The target is 8-oxo-dGTP diphosphatase from Salinivibrio: MKPSKQSSPIRVVAGVAMYDKQVLVAQRQPDAQFISWWEFPGGKVELGETDQQALKREWLEEFGVEIQVGAPIIETEFDYGDKVIVLCSFWCEIIDGTLALNQHQAVYWSDPHRLDAGTFSAADRPLIDALRHRLESLPTSESAGVTDAIVSGA

The starting nanobody, numbered sequentially along its chain, is: EVQLVESGGGVVQPGGSLRLSCAASGFLIDDSYMEWVRQAPGKGPEWVSSIFSRINLALYADSVKGRFTISRDNSKNTLYLQMNSLRPEDTALYYCARGKGNYVVAGEINADYSSQGTLVTVSS

Folding the sequences together gives this model.
């Protein structure tokens, strides 16, 4: 079997909008089994699209908004046996429109450290880890005046 | 102290319009999502609309979609509901509410503070 021919990756994009260190996630409307999951919204890249074009199309379809696609966050590969998926995630910003929930039933905005990774697909968990790491490296109250001074100044 | 004070209710003919206002004090309206809720005579509360501009969110119940518009003015710390094409079934006590926590589920009420309400009567 020639894995490269039969395991050509399916490219999937996801967008992360952030406000005040809180990221937007959305819960899919339940399928026939009433299974619903949280996700960073996105979808498959279609033939002839760039990642950015696909992400813009998916956010327009799912939420009715126009986004600006920013820097990549993380790219991960998942082998499901019969297919390989490459998940590419990007920062994004809504630049026009207001969120409608065309394919989702709920939205949640949260510090990534408060997200319950168990309520997300396995494909999204590395993205959650990446977001948690990036927010820990940002200057916060710890850097602004509570570094070693409290411990040493005792 | 948190206060929510609404105004703008009244009697209107079917097809008419009203604009409800909800002035907030004790918190910044931009710091949480806000909701409009209504309660028709003899019925339970019904979620109407939610807004949280920081994430560009504005959601509507199917029964009002296309007719009602939620908005806010941060400089006045005030929430609005523009109600157009009013119908007799829109007759209700309307109140605004501050959303609890960091999520909105379409069709569900989730609030930690509510105003007393303003009566809207669509006479037919």

All structures and binding outcomes here are computed predictions, not measurements.

## V104→F

V104→F is a large predicted loss for binding. In the parent, binder V104 hydrogen-bonds backbone to backbone with V107 in a target strand, while resting against target W109. With phenylalanine there, the nanobody has no reliable placement on the target. The ring is probably too big to fit while the backbones stay paired, and V104 is kept.

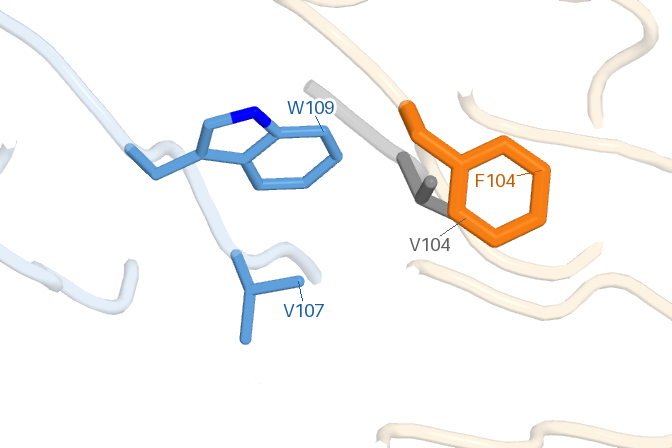
V104→F overlaid on the parent's pose, with the old side chain in gray, the new one in orange, and target V107 and W109 in blue. Each close-up shows one of several predicted models, with close polar atoms joined by dashes; the description keeps to bonds found in a majority of the models.

## N102→G

Introduced into this binder, N102→G is predicted to impair binding severely. Binder N102 lies against target Y108 and W109, and hydrogen-bonds to the W109 backbone through both its main chain and its side chain. The glycine variant yields no convincing complex, plausibly because it removes the amide and loosens the chain. Asparagine stays.

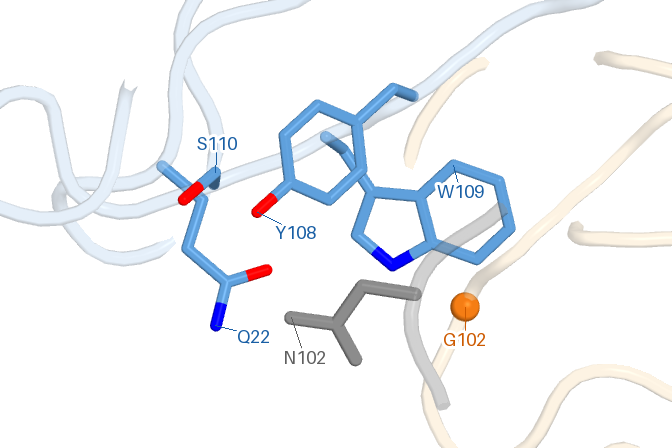
N102→G overlaid on the parent's pose, beside target Q22, Y108, W109 and S110.

## A106→L

If A106→L goes ahead, the parent is expected to be outperformed as a binder. Binder A106 offers only a main-chain hydrogen bond to target Q105. Leucine preserves that bond and adds packing against target L101 and Q105, so the gain likely comes from covering surface that a methyl group cannot reach. This variant becomes the parent.

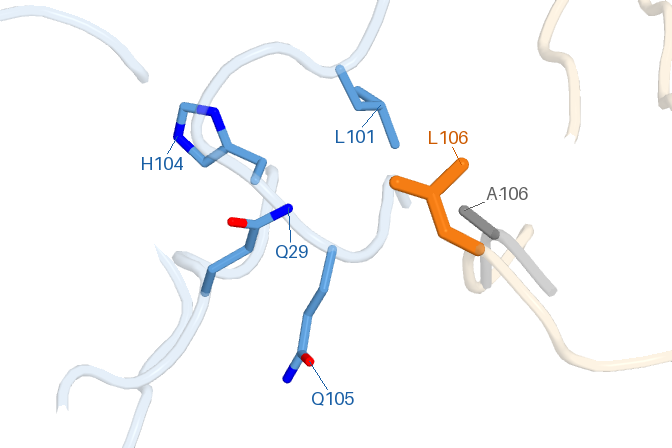
A106→L among target Q29, L101, H104 and Q105.

## L106→Y

With L106→Y applied, predicted binding is greatly reduced. The parent's leucine fits against target L101 and Q105, whereas tyrosine leaves the binding mode uncertain. Since leucine outdoes both alanine and tyrosine, this spot seems to suit a medium aliphatic group better than a long, rigid ring with a polar tip. L106 is retained.

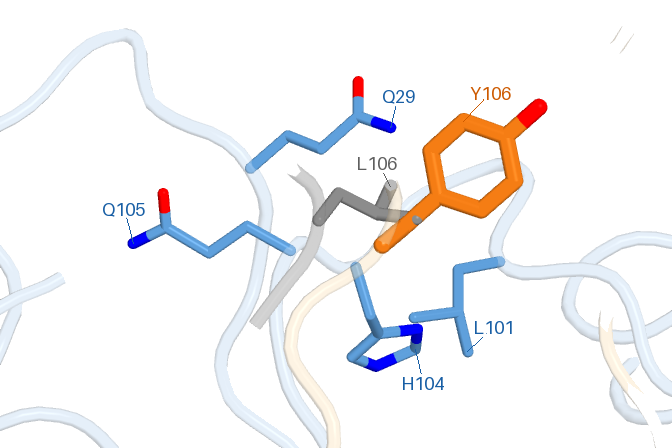
L106→Y with target Q29, L101, H104 and Q105.

## V104→W

V104→W is a heavy loss for modelled binding. Valine's backbone pairing with target V107 and its contact with W109 give way to a complex that cannot be placed with confidence. Tryptophan is larger still than phenylalanine, which supports the idea that space here is tight. The parent is unchanged.

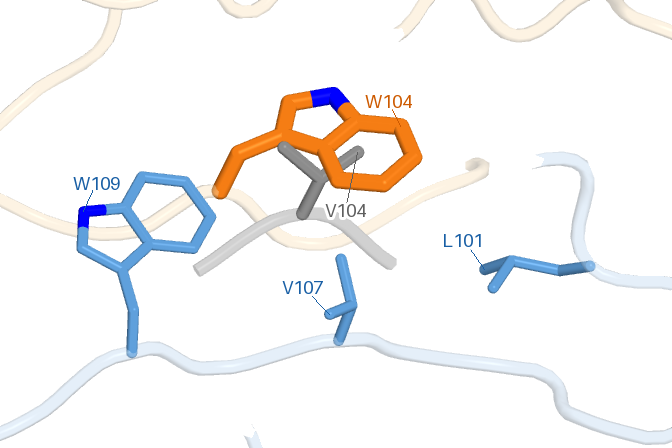
V104→W superimposed on the parent's pose, near target L101, V107 and W109.

## Y103→V

When Y103→V is introduced, predicted binding improves. Both residues lean on target Y108, so the local contacts do not explain the difference. Valine favors extended backbones and may steady this binder segment along the target strand. Elsewhere, binder N56 gains a hydrogen bond to the backbone of target G97, which could also contribute. V103 is carried forward with L106.

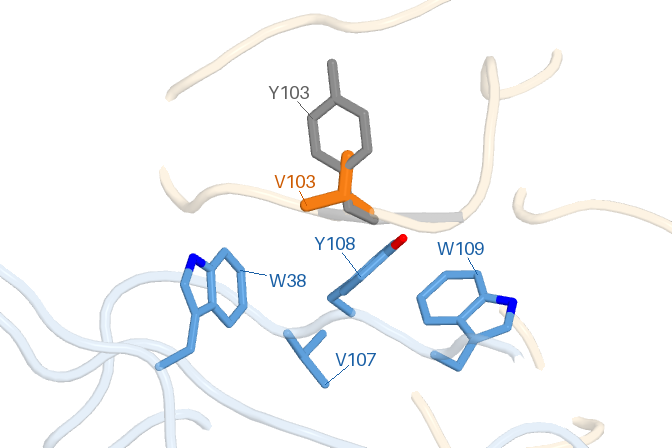
Y103→V beside target W38, V107, Y108 and W109.

## I55→M

If I55→M is made, the parent is predicted to remain by far the better binder. In CDR2, methionine touches target Y19 and W109 just as isoleucine does, but its neighbors suffer. Binder F52 loses contact with target Y19, binder N56 loses its bond to target G97, and binder L57 comes away from target V107. The stiffer, branched isoleucine may hold the loop in shape, and it stays.

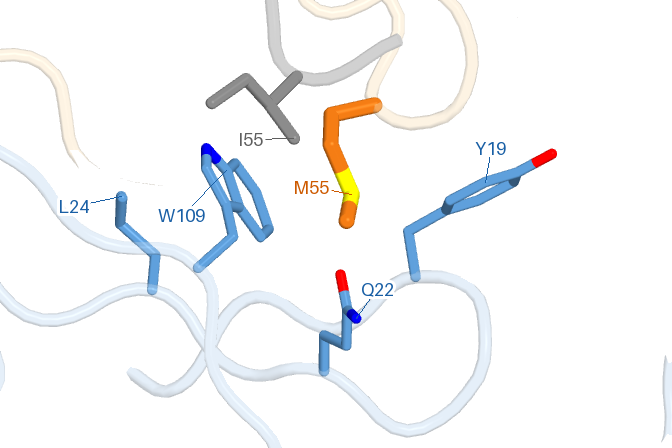
I55→M among target Y19, Q22, L24 and W109.

## L59→F

With L59→F in place, binding is expected to fall sharply. L59, in the binder's CDR2, sits against A100 and L101 of a target loop. Phenylalanine is hydrophobic too, yet the variant finds no well-defined position on the target, suggesting that size and shape matter here. Leucine is kept.

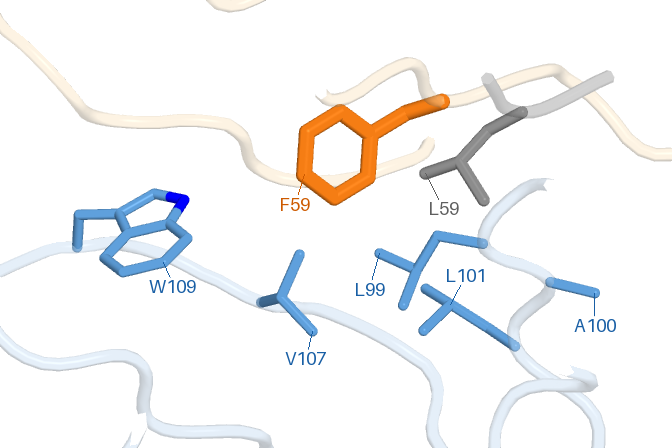
L59→F near target L99, A100, L101, V107 and W109.

## N102→M

N102→M is a major computed loss for binding. Methionine might in principle cover target Y108 and W109, but it cannot reproduce the hydrogen bond from asparagine's side chain to the W109 backbone. No dependable complex emerges, so hydrophobic bulk appears to be a poor replacement for the amide. The parent stands.

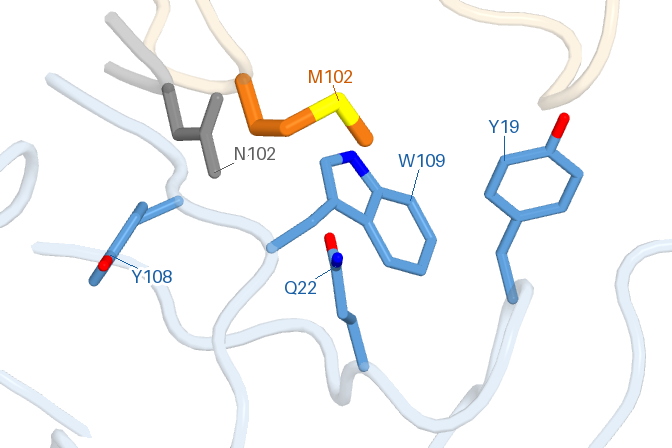
N102→M beside target Y19, Q22, Y108 and W109.

## N102→R

Placed in this binder, N102→R strongly impairs predicted binding. Arginine can donate hydrogen bonds, but its donors lie much farther out than the asparagine amide that meets the backbone of target W109. The variant's docking is uncertain, so a mismatch in reach is only an inference. N102 is again retained.

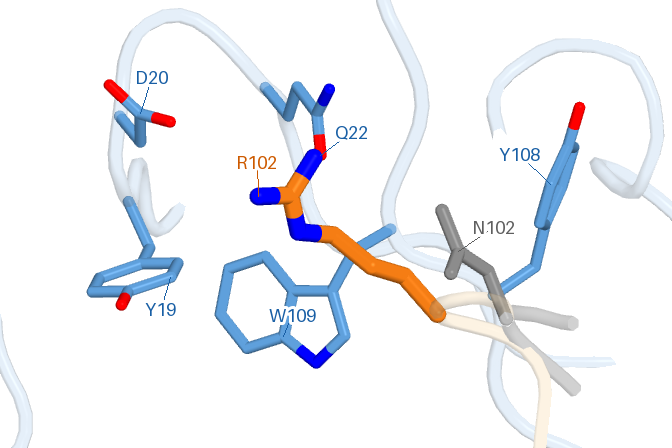
N102→R with target Y19, D20, Q22, Y108 and W109.

## N56→S

Should N56→S go ahead, the parent is expected to be much the better binder. N56 in CDR2 touches target I94, pairs its backbone with target L99, and hydrogen-bonds through its side chain to the backbone of target G97. Serine gives no trustworthy arrangement of the two proteins, perhaps because it is too short to make those side-chain contacts. Asparagine remains.

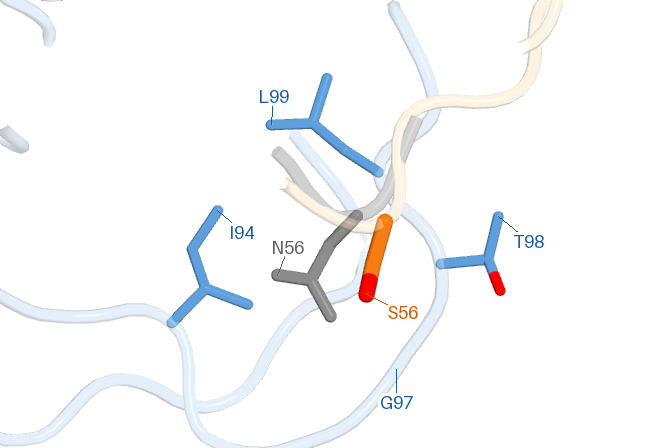
N56→S near target I94, G97, T98 and L99.

## N56→D

With N56→D applied, modelled binding drops steeply. Aspartate is nearly the same shape as asparagine, yet it too leaves the complex unresolved. Its side chain cannot donate a hydrogen bond to the backbone of target G97, and it would put a charge beside the hydrophobic target I94. Either could account for the result, and the parent keeps N56.

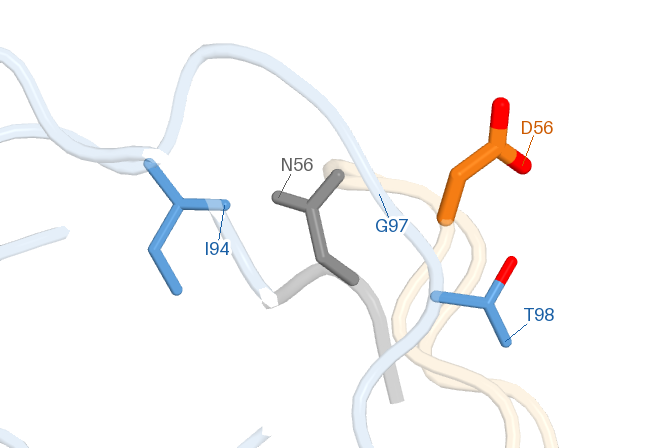
N56→D beside target I94, G97 and T98.

## V104→Q

V104→Q is a large loss for predicted binding. Glutamine would bring a longer, polar side chain to where valine meets target W109 and pairs with V107, and no credible binding mode results. Taken with the aromatic substitutions, this suggests a need for something both compact and nonpolar. V104 stays.

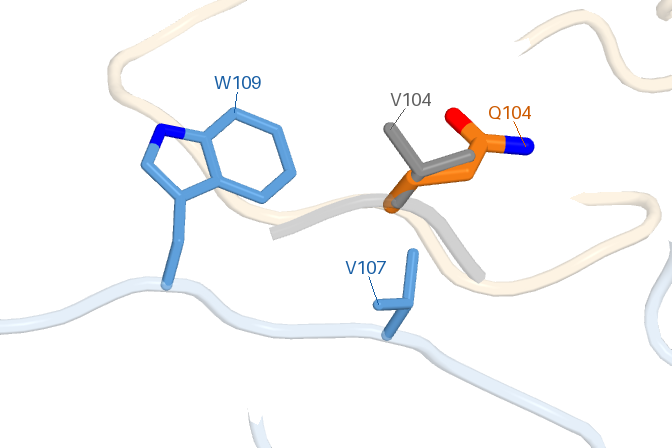
V104→Q overlaid on the parent's pose, next to target V107 and W109.

## Y33→F

When introduced into the nanobody, Y33→F is predicted to improve binding. This CDR1 residue lies against target W109 before and after, so the contacts offer no clear explanation. Removing the hydroxyl may spare the cost of partly burying a polar group while preserving the aromatic contact. F33 joins V103 and L106 in the parent.

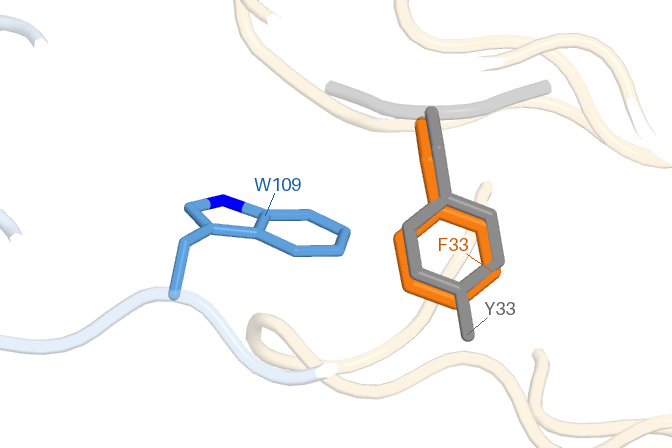
Y33→F against target W109.

## N102→G in the F33 parent

If N102→G is made in this background, the parent is predicted to bind far better than the variant. Binder N102 still touches target Y108 and W109 and bonds to the W109 backbone, now with a further hydrogen bond to that residue. Glycine again gives no reliable complex, so the gains elsewhere apparently cannot make up for the missing amide. The parent is kept.

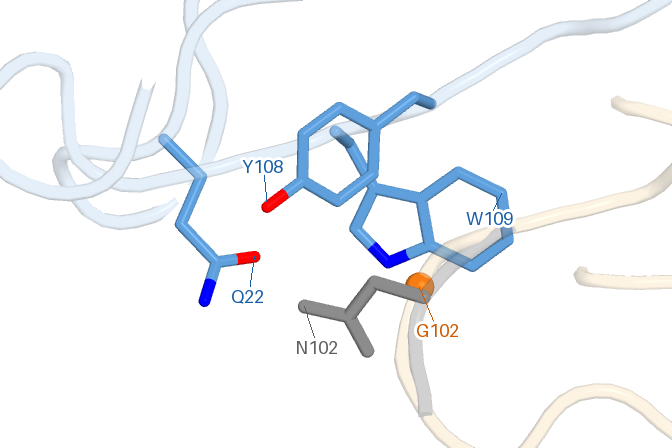
N102→G superimposed on the parent's pose, beside target Q22, Y108 and W109.

## The resulting design

The best design overall carries Y33→F, Y103→V and A106→L: EVQLVESGGGVVQPGGSLRLSCAASGFLIDDSFMEWVRQAPGKGPEWVSSIFSRINLALYADSVKGRFTISRDNSKNTLYLQMNSLRPEDTALYYCARGKGNVVVLGEINADYSSQGTLVTVSS

Its interface is modelled with confidence, and its predicted binding is far better than that of the starting nanobody.

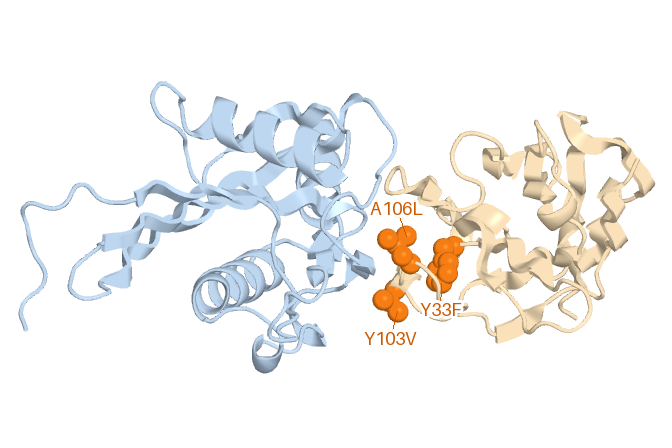
The whole final complex, with the target in pale blue, the binder in pale orange, and the side chains that differ from the start as orange spheres.

## What this target wants from a binder

The predictions favor a binder that runs residues 102 to 106 along the target strand from Q105 to W109, held by backbone hydrogen bonds. On the binder, they prefer asparagine at 102, compact valines at 103 and 104, and leucine at 106 to reach target L101. Target W109 is the hub of the packing, surrounded by binder F33, F52, I55, L57, N102 and V104. Phenylalanine is preferred to tyrosine at 33, and branched isoleucine to methionine at 55.

CDR2 also holds the neighboring target loop, where the predictions favor a neutral amide at binder position 56 and leucine at 59. In the final complex, binder R54 contacts target Y19 and binder V105 contacts target A106, but no variant tests either position.

The substitutions to avoid, by these predictions, are aromatic rings at binder positions 59, 104 and 106, a long polar side chain at 104, and replacement of either N56 or N102. Added bulk appears useful where an aliphatic side chain can reach uncovered surface while leaving the backbone pairing intact.